# Reading a minibinder's interface with a CENP-V/GFA domain-containing protein

Target, a CENP-V/GFA domain-containing protein: MKKTYHGSCHCGAVRFSANLDLAPEGKRSEAPRPGVWWTTTFRCNCSSCLKTRFWKVFVTPEDFSLLSGEEALAEYRFGERMIRHVFCRHCGVHPLGSADFEIMGGPFHAVNIACLDDATDEELANAPIVYEDGRHDAWDRSPAVTSYL

Starting design, a 92-residue minibinder: GRMSLAELESMLRRIRNAVKKSPKLLKRWKEFAKKFNAAKKRFKKSGSKEDYAALLRILRQALKELAKGADYKNAVQLRIAQRFIYVKLRAQ

Structure prediction before any mutation:
Amino acid sequence: MKKTYHGSCHCGAVRFSANLDLAPEGKRSEAPRPGVWWTTTFRCNCSSCLKTRFWKVFVTPEDFSLLSGEEALAEYRFGERMIRHVFCRHCGVHPLGSADFEIMGGPFHAVNIACLDDATDEELANAPIVYEDGRHDAWDRSPAVTSYL
Amino acid sequence: GRMSLAELESMLRRIRNAVKKSPKLLKRWKEFAKKFNAAKKRFKKSGSKEDYAALLRILRQALKELAKGADYKNAVQLRIAQRFIYVKLRAQ
């Protein structure tokens, strides 16, 4: 079931809340938008996700609130610069990314689960993970090796 | 969880929106849509596992082919859709 989590960067300058569902695979979840299913989490082997240790869960903007630290945020964009990769300028931690894609039903955030302060060890251990092979631009399969992700 | 027919139809529309500004890709999308609609008629009549699988196969083929021809911006969206369908299939 969806519940409110609080998260932060390492130095504490950036603080946020997010309404997330980390429920185990196979539990029923309501889709946040018609035709979009993003109740699982993702780990990707592309260089950006790997270097930032970006363990992603997607939320709509109504399920995310930046509570403090907007002035501490810096952004990085690459490629066609369509995705905002957001990090704390003081400690370097990457709490979220943002984009606006029609195929996802509009604007969304990707929250870094590693930045949640009140997710329990059980919730983290049981959260479903889909491994992505972004290194090879292969979005219809998992990579052969996932143990280091 | 299995994608509903409404979800499959929604995905077909979203693919169209991602390629609609390219006449070549839109023409190819229309060919996939014709195949999809024929498969949809069979599935509505049979309800069978095989006819459902044909719908999914047509969508996955369209996503892969059209992403190769799309500009980077639209290719990103089509790759996201490939991932979404893969995630949905794994949850079955």

The target site consists of strands bearing F42, F58, F108 and V130, together with loops that include P34 to T40, E80 to M82, F101 to G105 and D137 to S142. The binder meets it mainly through helix 4, with further contacts from helices 1 and 3.

All structures and outcomes here are computed predictions, not laboratory measurements. Each round makes mutations in the binder and compares the result with the working design, the best one so far.

## Helix 4 and the surrounding loops

Problem 1. Is R79W predicted to be harmful or helpful?

Solution. Neither, apparently, so the starting design remains the working design. Binder R79, on helix 4, lies against target D137 and W139 and forms a salt bridge with D137. Tryptophan cannot make that charge pair, but the variant has no reliable placement, so contacts cannot explain the tie.

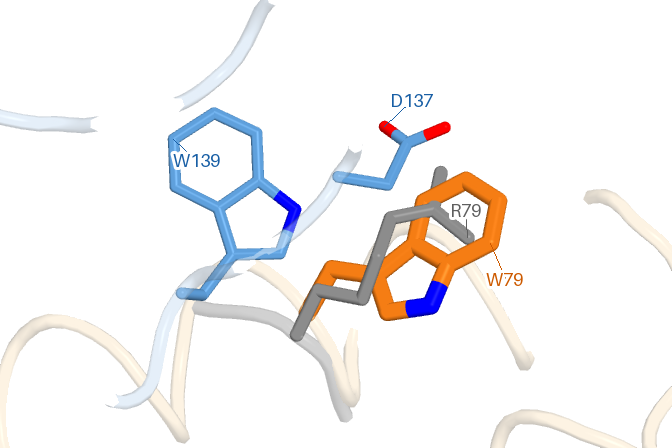
R79W near target D137 and W139, with the old side chain gray, the new one orange and target residues blue. These views use one predicted model apiece and draw its polar contacts as dashes; some don't hold up in repeat predictions, and the text doesn't count them.

Problem 2. In what direction, if any, would Q77R+R79W move predicted binding?

Solution. Downward, and the pair is dropped. Binder Q77 rests on target F101 and I103 and hydrogen-bonds to the backbone of E102 and I103. The variant's position is uncertain. Since R79W alone changes little, suspicion falls on Q77R, whose longer, charged side chain may not reproduce those backbone bonds.

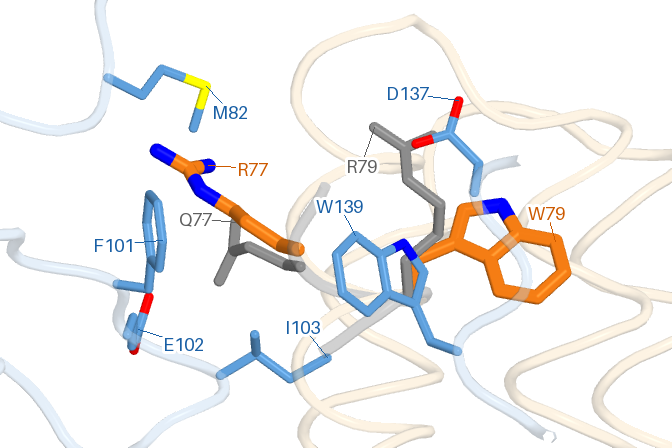
Q77R+R79W with target M82, F101, E102, I103, D137 and W139.

Problem 3. Would you expect K73L to destabilise the binder–target complex?

Solution. Yes, the complex is likely destabilised, so lysine stays. Binder K73, early in helix 4, leans on target M82. Leucine would ordinarily suit a methionine neighbour, and with no dependable model of the new complex, the decline goes unexplained.

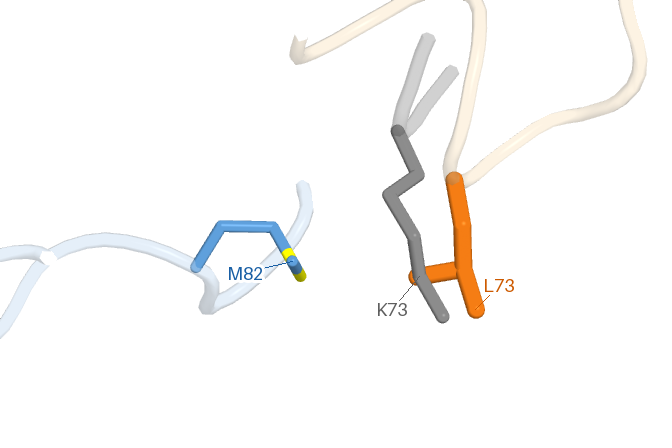
K73L beside target M82.

Problem 4. Describe the change in predicted affinity resulting from Y86H.

Solution. Predicted affinity falls, and tyrosine is retained. Binder Y86, late in helix 4, sits against target V130, D140 and R141 and hydrogen-bonds to the side chain and backbone of S142. The shorter histidine may be unable to span these partners, although the variant cannot be placed with confidence.

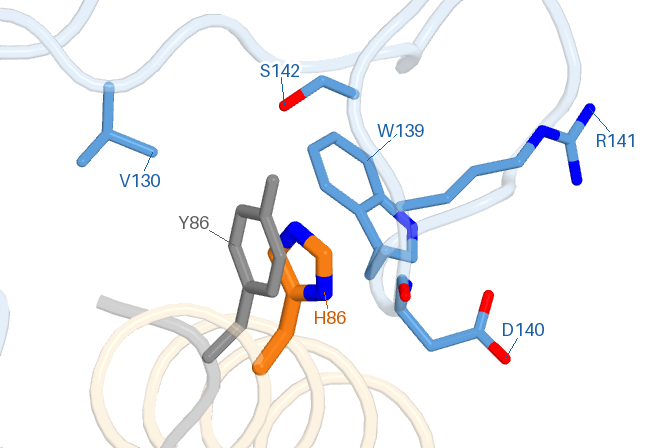
Y86H among target V130, D140, R141 and S142.

## Helix 4 at the aromatic patch and its border

Problem 5. Is F84Y a neutral change as far as predicted binding goes?

Solution. Yes, neutral, and it is not adopted. Binder F84 touches target V36 and W37, whereas tyrosine touches G35 and W37. Elsewhere, binder Y72 gains contact with target M82, while binder R14 and N17 lose their hydrogen bonds to target P34 and E102, respectively. These shifts may offset one another.

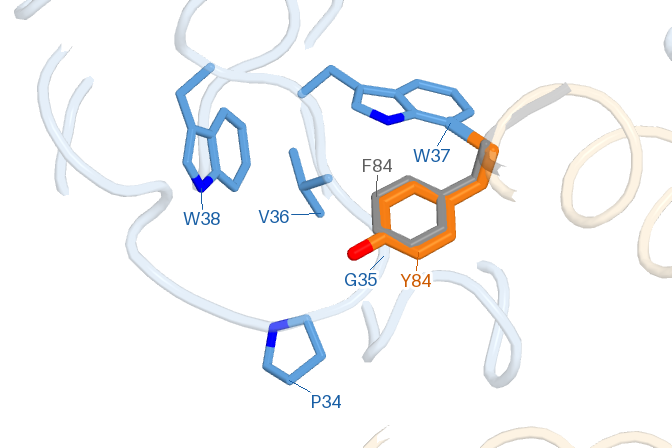
F84Y beside the target loop from P34 to W38.

Problem 6. Say what R60K+R83Y does to the modelled interaction with the target.

Solution. It loosens the modelled interaction, so neither mutation is kept. Binder R60, on helix 3, only grazes target D140. Binder R83 contacts target F42, F58, E132 and W139, with a salt bridge to E132 and a backbone hydrogen bond to W139, though it lies near the like-charged K56. A rigid ring may fit poorly there, but no trustworthy pose emerges and neither mutation is tested alone.

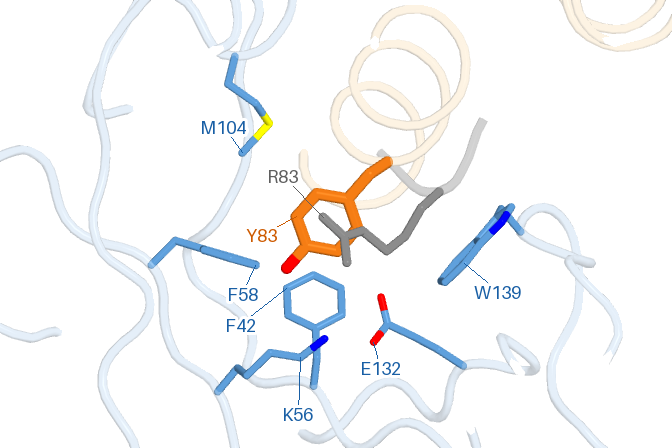
R83Y laid onto the earlier design's pose, near target F42, K56, F58, E132 and W139.

Problem 7. Is I80F predicted to be harmful or helpful?

Solution. Helpful, apparently, and by a large margin, so it enters the working design. Binder I80, in the middle of helix 4, contacts target F101 and M104. Phenylalanine keeps both and also reaches F58 and F108, suggesting that it fills an aromatic hollow that isoleucine leaves partly empty.

Other binder residues adjust. K64 gains packing against target D140, Q77 against M82 and F84 against F42, while binder R83 loses target F58 and binder F84 loses target V36.

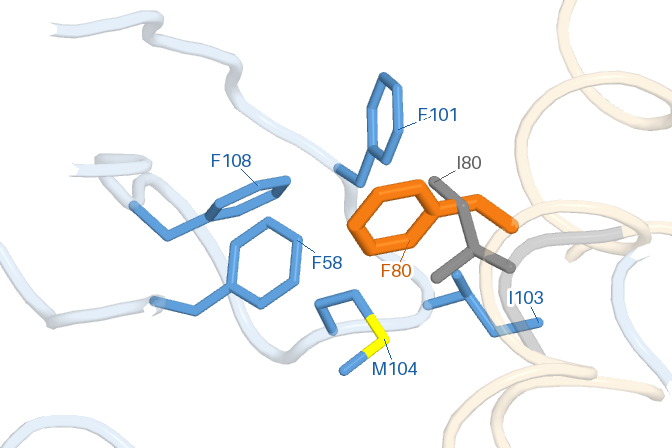
I80F among target F58, F101, M104 and F108.

Problem 8. In what direction, if any, would Y86G+K88R move predicted binding?

Solution. Downward, and the pair is set aside. Glycine gives up binder Y86's packing and its hydrogen bond to target S142, merely brushing W139 and D140. Binder K88 has no lasting partner, while arginine bonds to the backbone of target W37.

Binder K64 and R79 also lose packing against target D140 and D137, respectively, and binder R83 loses its backbone bond to target W139. The missing ring is a plausible cause, though this round does not isolate it.

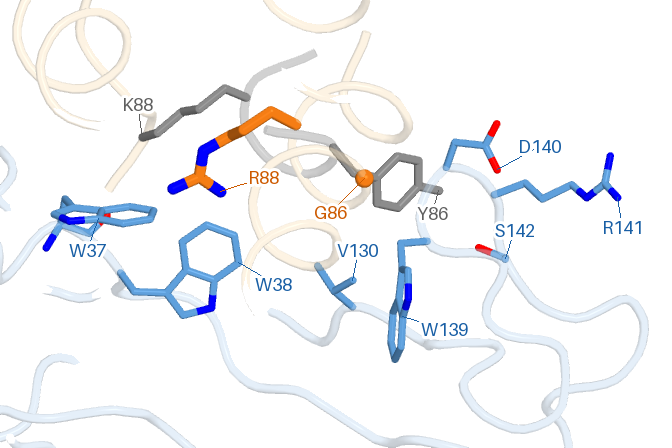
Y86G+K88R with target W37, V130 and W139 to S142.

Problem 9. Would you expect Y86L to destabilise the complex?

Solution. Yes, it is likely destabilised, and binder Y86 stays. Leucine still meets target D140 and R141 but loses V130 and the hydrogen bond to S142. Taken with the histidine and glycine variants, this suggests that the position needs tyrosine's combination of reach, ring surface and hydroxyl group.

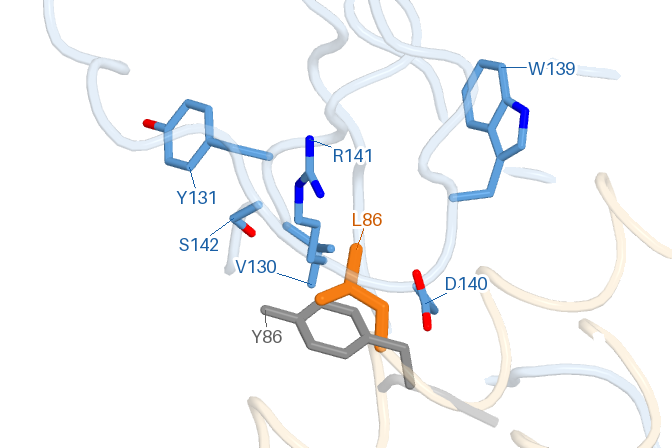
Y86L near target V130, D140, R141 and S142.

Problem 10. Describe the change in predicted affinity resulting from K88L.

Solution. Predicted affinity holds steady, and the working design is unchanged. Neither lysine nor leucine at this late position on helix 4 keeps a persistent contact with the target, which probably explains why removing the charge matters little.

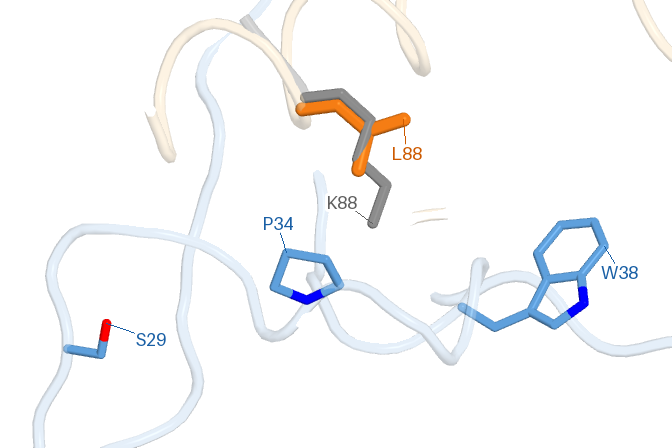
K88L with target S29, P34 and W38.

## The rim around target E80

Problem 11. Is R2N+V76R a neutral change for predicted binding?

Solution. Yes, neutral, so neither mutation goes forward. On helix 4, binder R76 preserves valine's contacts with target E80 and M82 and adds a salt bridge to E80. Binder position 2, in a loop and previously unengaged, makes a backbone hydrogen bond to target R28, and binder E7 picks up target W37. The new polar bonds may only repay the cost of displacing water.

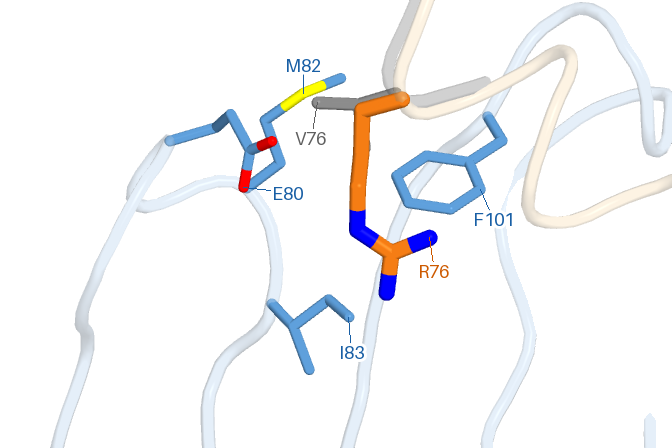
V76R near target E80, M82, I83 and F101.

Problem 12. Say what Y72K does to the modelled interaction.

Solution. It tightens the modelled interaction and joins I80F in the working design. Both tyrosine and lysine, early in helix 4, lie against target E80, so the contacts alone do not explain the gain. A positive charge near that glutamate may help, although no salt bridge appears.

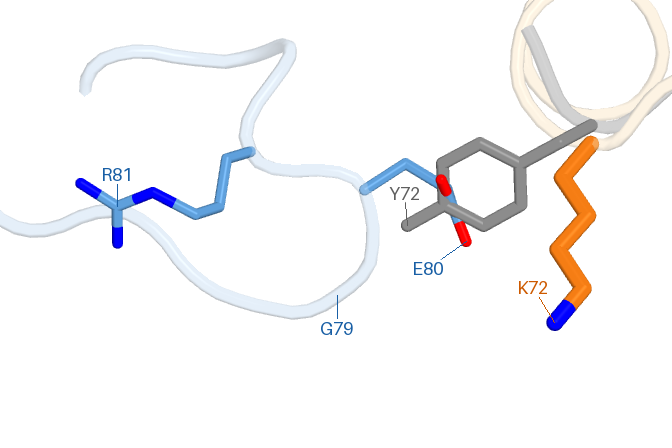
Y72K beside target G79, E80 and R81.

## Across the site, from target P34 to D140

Problem 13. Is F84L expected to be harmful or helpful?

Solution. Neither, apparently, and phenylalanine remains. In the working design, binder F84 touches target W38, F42, F58 and M104. Leucine keeps W38 and M104 and trades the others for G35. Binder R83 also loses target F42 and its backbone bond to W139. A smaller hydrophobic side chain seems adequate here despite those losses.

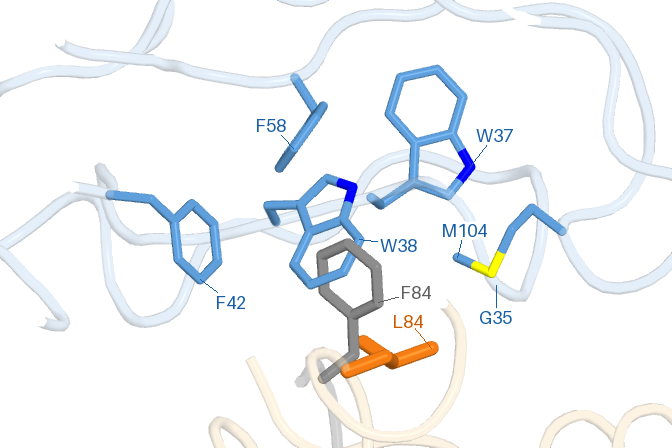
F84L among target G35, W38, F42, F58 and M104.

Problem 14. In what direction, if any, would E7Y+R14S move predicted binding?

Solution. It stays put, as does the working design. Both mutations lie on helix 1. Binder position 7 shifts from target P34 and G35 to R33. Serine at position 14 still touches target I103 but lacks arginine's hydrogen bond to the P34 backbone, and binder Q77 loses its packing and hydrogen bond with I103. Either these contacts are dispensable or the tyrosine compensates.

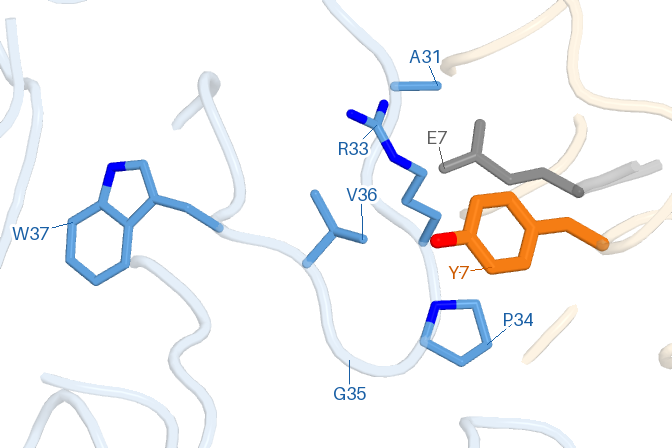
E7Y beside target R33, P34 and G35.

Problem 15. Would you expect R83Q to destabilise the complex?

Solution. No, its stability likely stays the same, and arginine is retained. Glutamine preserves binder R83's contact with target F42 and its backbone bond to W139, but loses packing against E132 and W139 and the E132 salt bridge. It also removes a positive charge near target K56, so lost attraction and relieved repulsion may balance. The decline with R60K+R83Y is therefore unlikely to reflect the missing salt bridge alone.

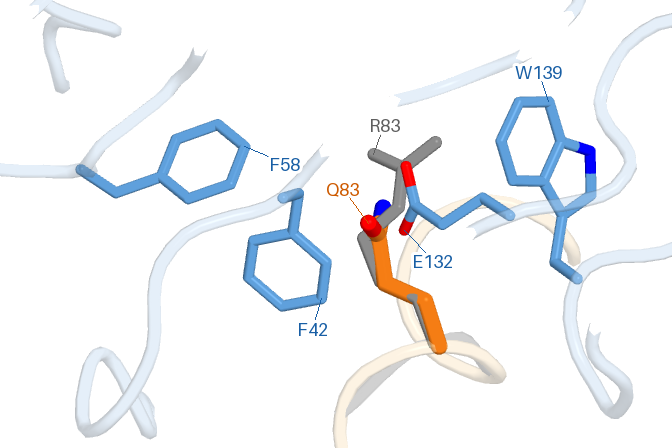
R83Q with target F42, F58, E132 and W139.

Problem 16. Describe the change in predicted affinity resulting from R90V.

Solution. Predicted affinity holds steady, and the mutation is left out. Binder R90, near the end of helix 4, only skims target I129, V130 and S142, and valine makes no sustained contact. There seems to be little to lose.

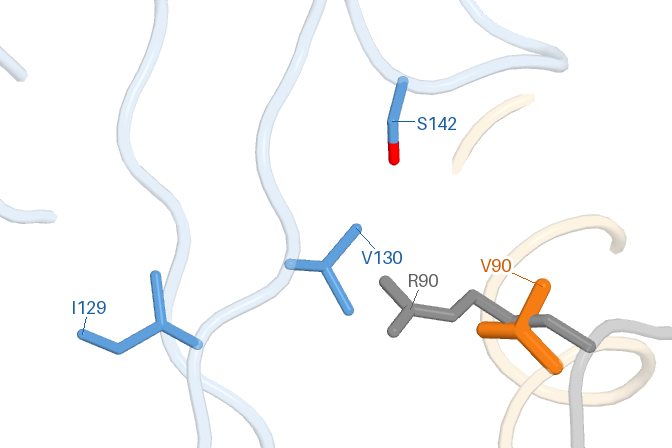
R90V near target I129, V130 and S142.

Problem 17. Is S10I+R60I a neutral change as far as predicted binding goes?

Solution. No, it is predicted to be beneficial, and both mutations enter the working design. On helix 1, binder S10 touches target P34, while isoleucine covers both P34 and G35. On helix 3, binder I60 settles against target D140, which arginine hardly reaches. Binder R90 also gains packing against target V130. Closer packing at the edges may explain the gain, but neither mutation can be credited separately.

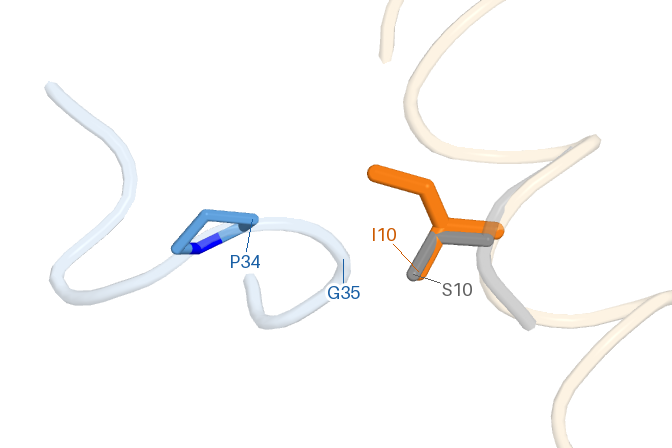
S10I beside target P34 and G35.

## The whole interface

The best design overall carries S10I+R60I+Y72K+I80F. It ranks far above the start, and its interface is predicted with confidence.

Final design: GRMSLAELEIMLRRIRNAVKKSPKLLKRWKEFAKKFNAAKKRFKKSGSKEDYAALLRILIQALKELAKGADKKNAVQLRFAQRFIYVKLRAQ

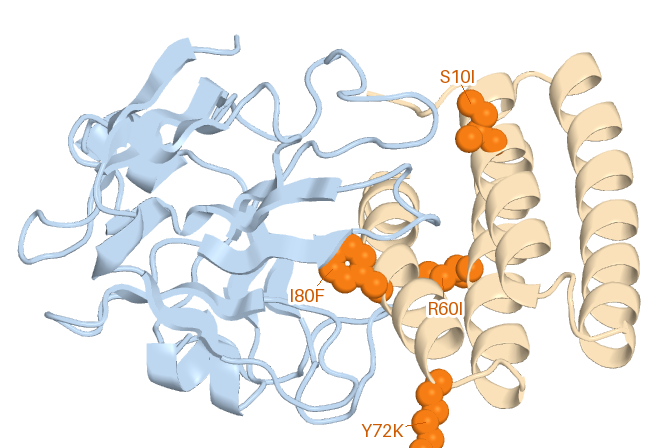
The final complex, with the target pale blue, the binder pale orange and side chains that differ from the start shown as orange spheres.

Against this target, the predictions favor an interface carried by helix 4, with two aromatic anchors. Binder position 80 does much better with phenylalanine than isoleucine among target F58, F101, M104 and F108. Binder position 86 prefers tyrosine, which spans target V130, D140 and R141 and hydrogen-bonds to S142.

Around these anchors, they favor lysines at binder positions 72 and 73, beside target E80 and M82, and probably glutamine at 77, facing the backbone of target E102 and I103. Isoleucines at binder positions 10 and 60 are favored as a pair. There is more freedom at binder position 84, which accepts tyrosine or leucine, at 83, which accepts glutamine, and at 88 and 90.

The predictions argue against smaller side chains at binder position 86, leucine at 73, and the combinations Q77R+R79W and R60K+R83Y. They also give little reason to add a salt bridge for its own sake, since the largest predicted gain comes with fuller packing of the target's aromatic patch.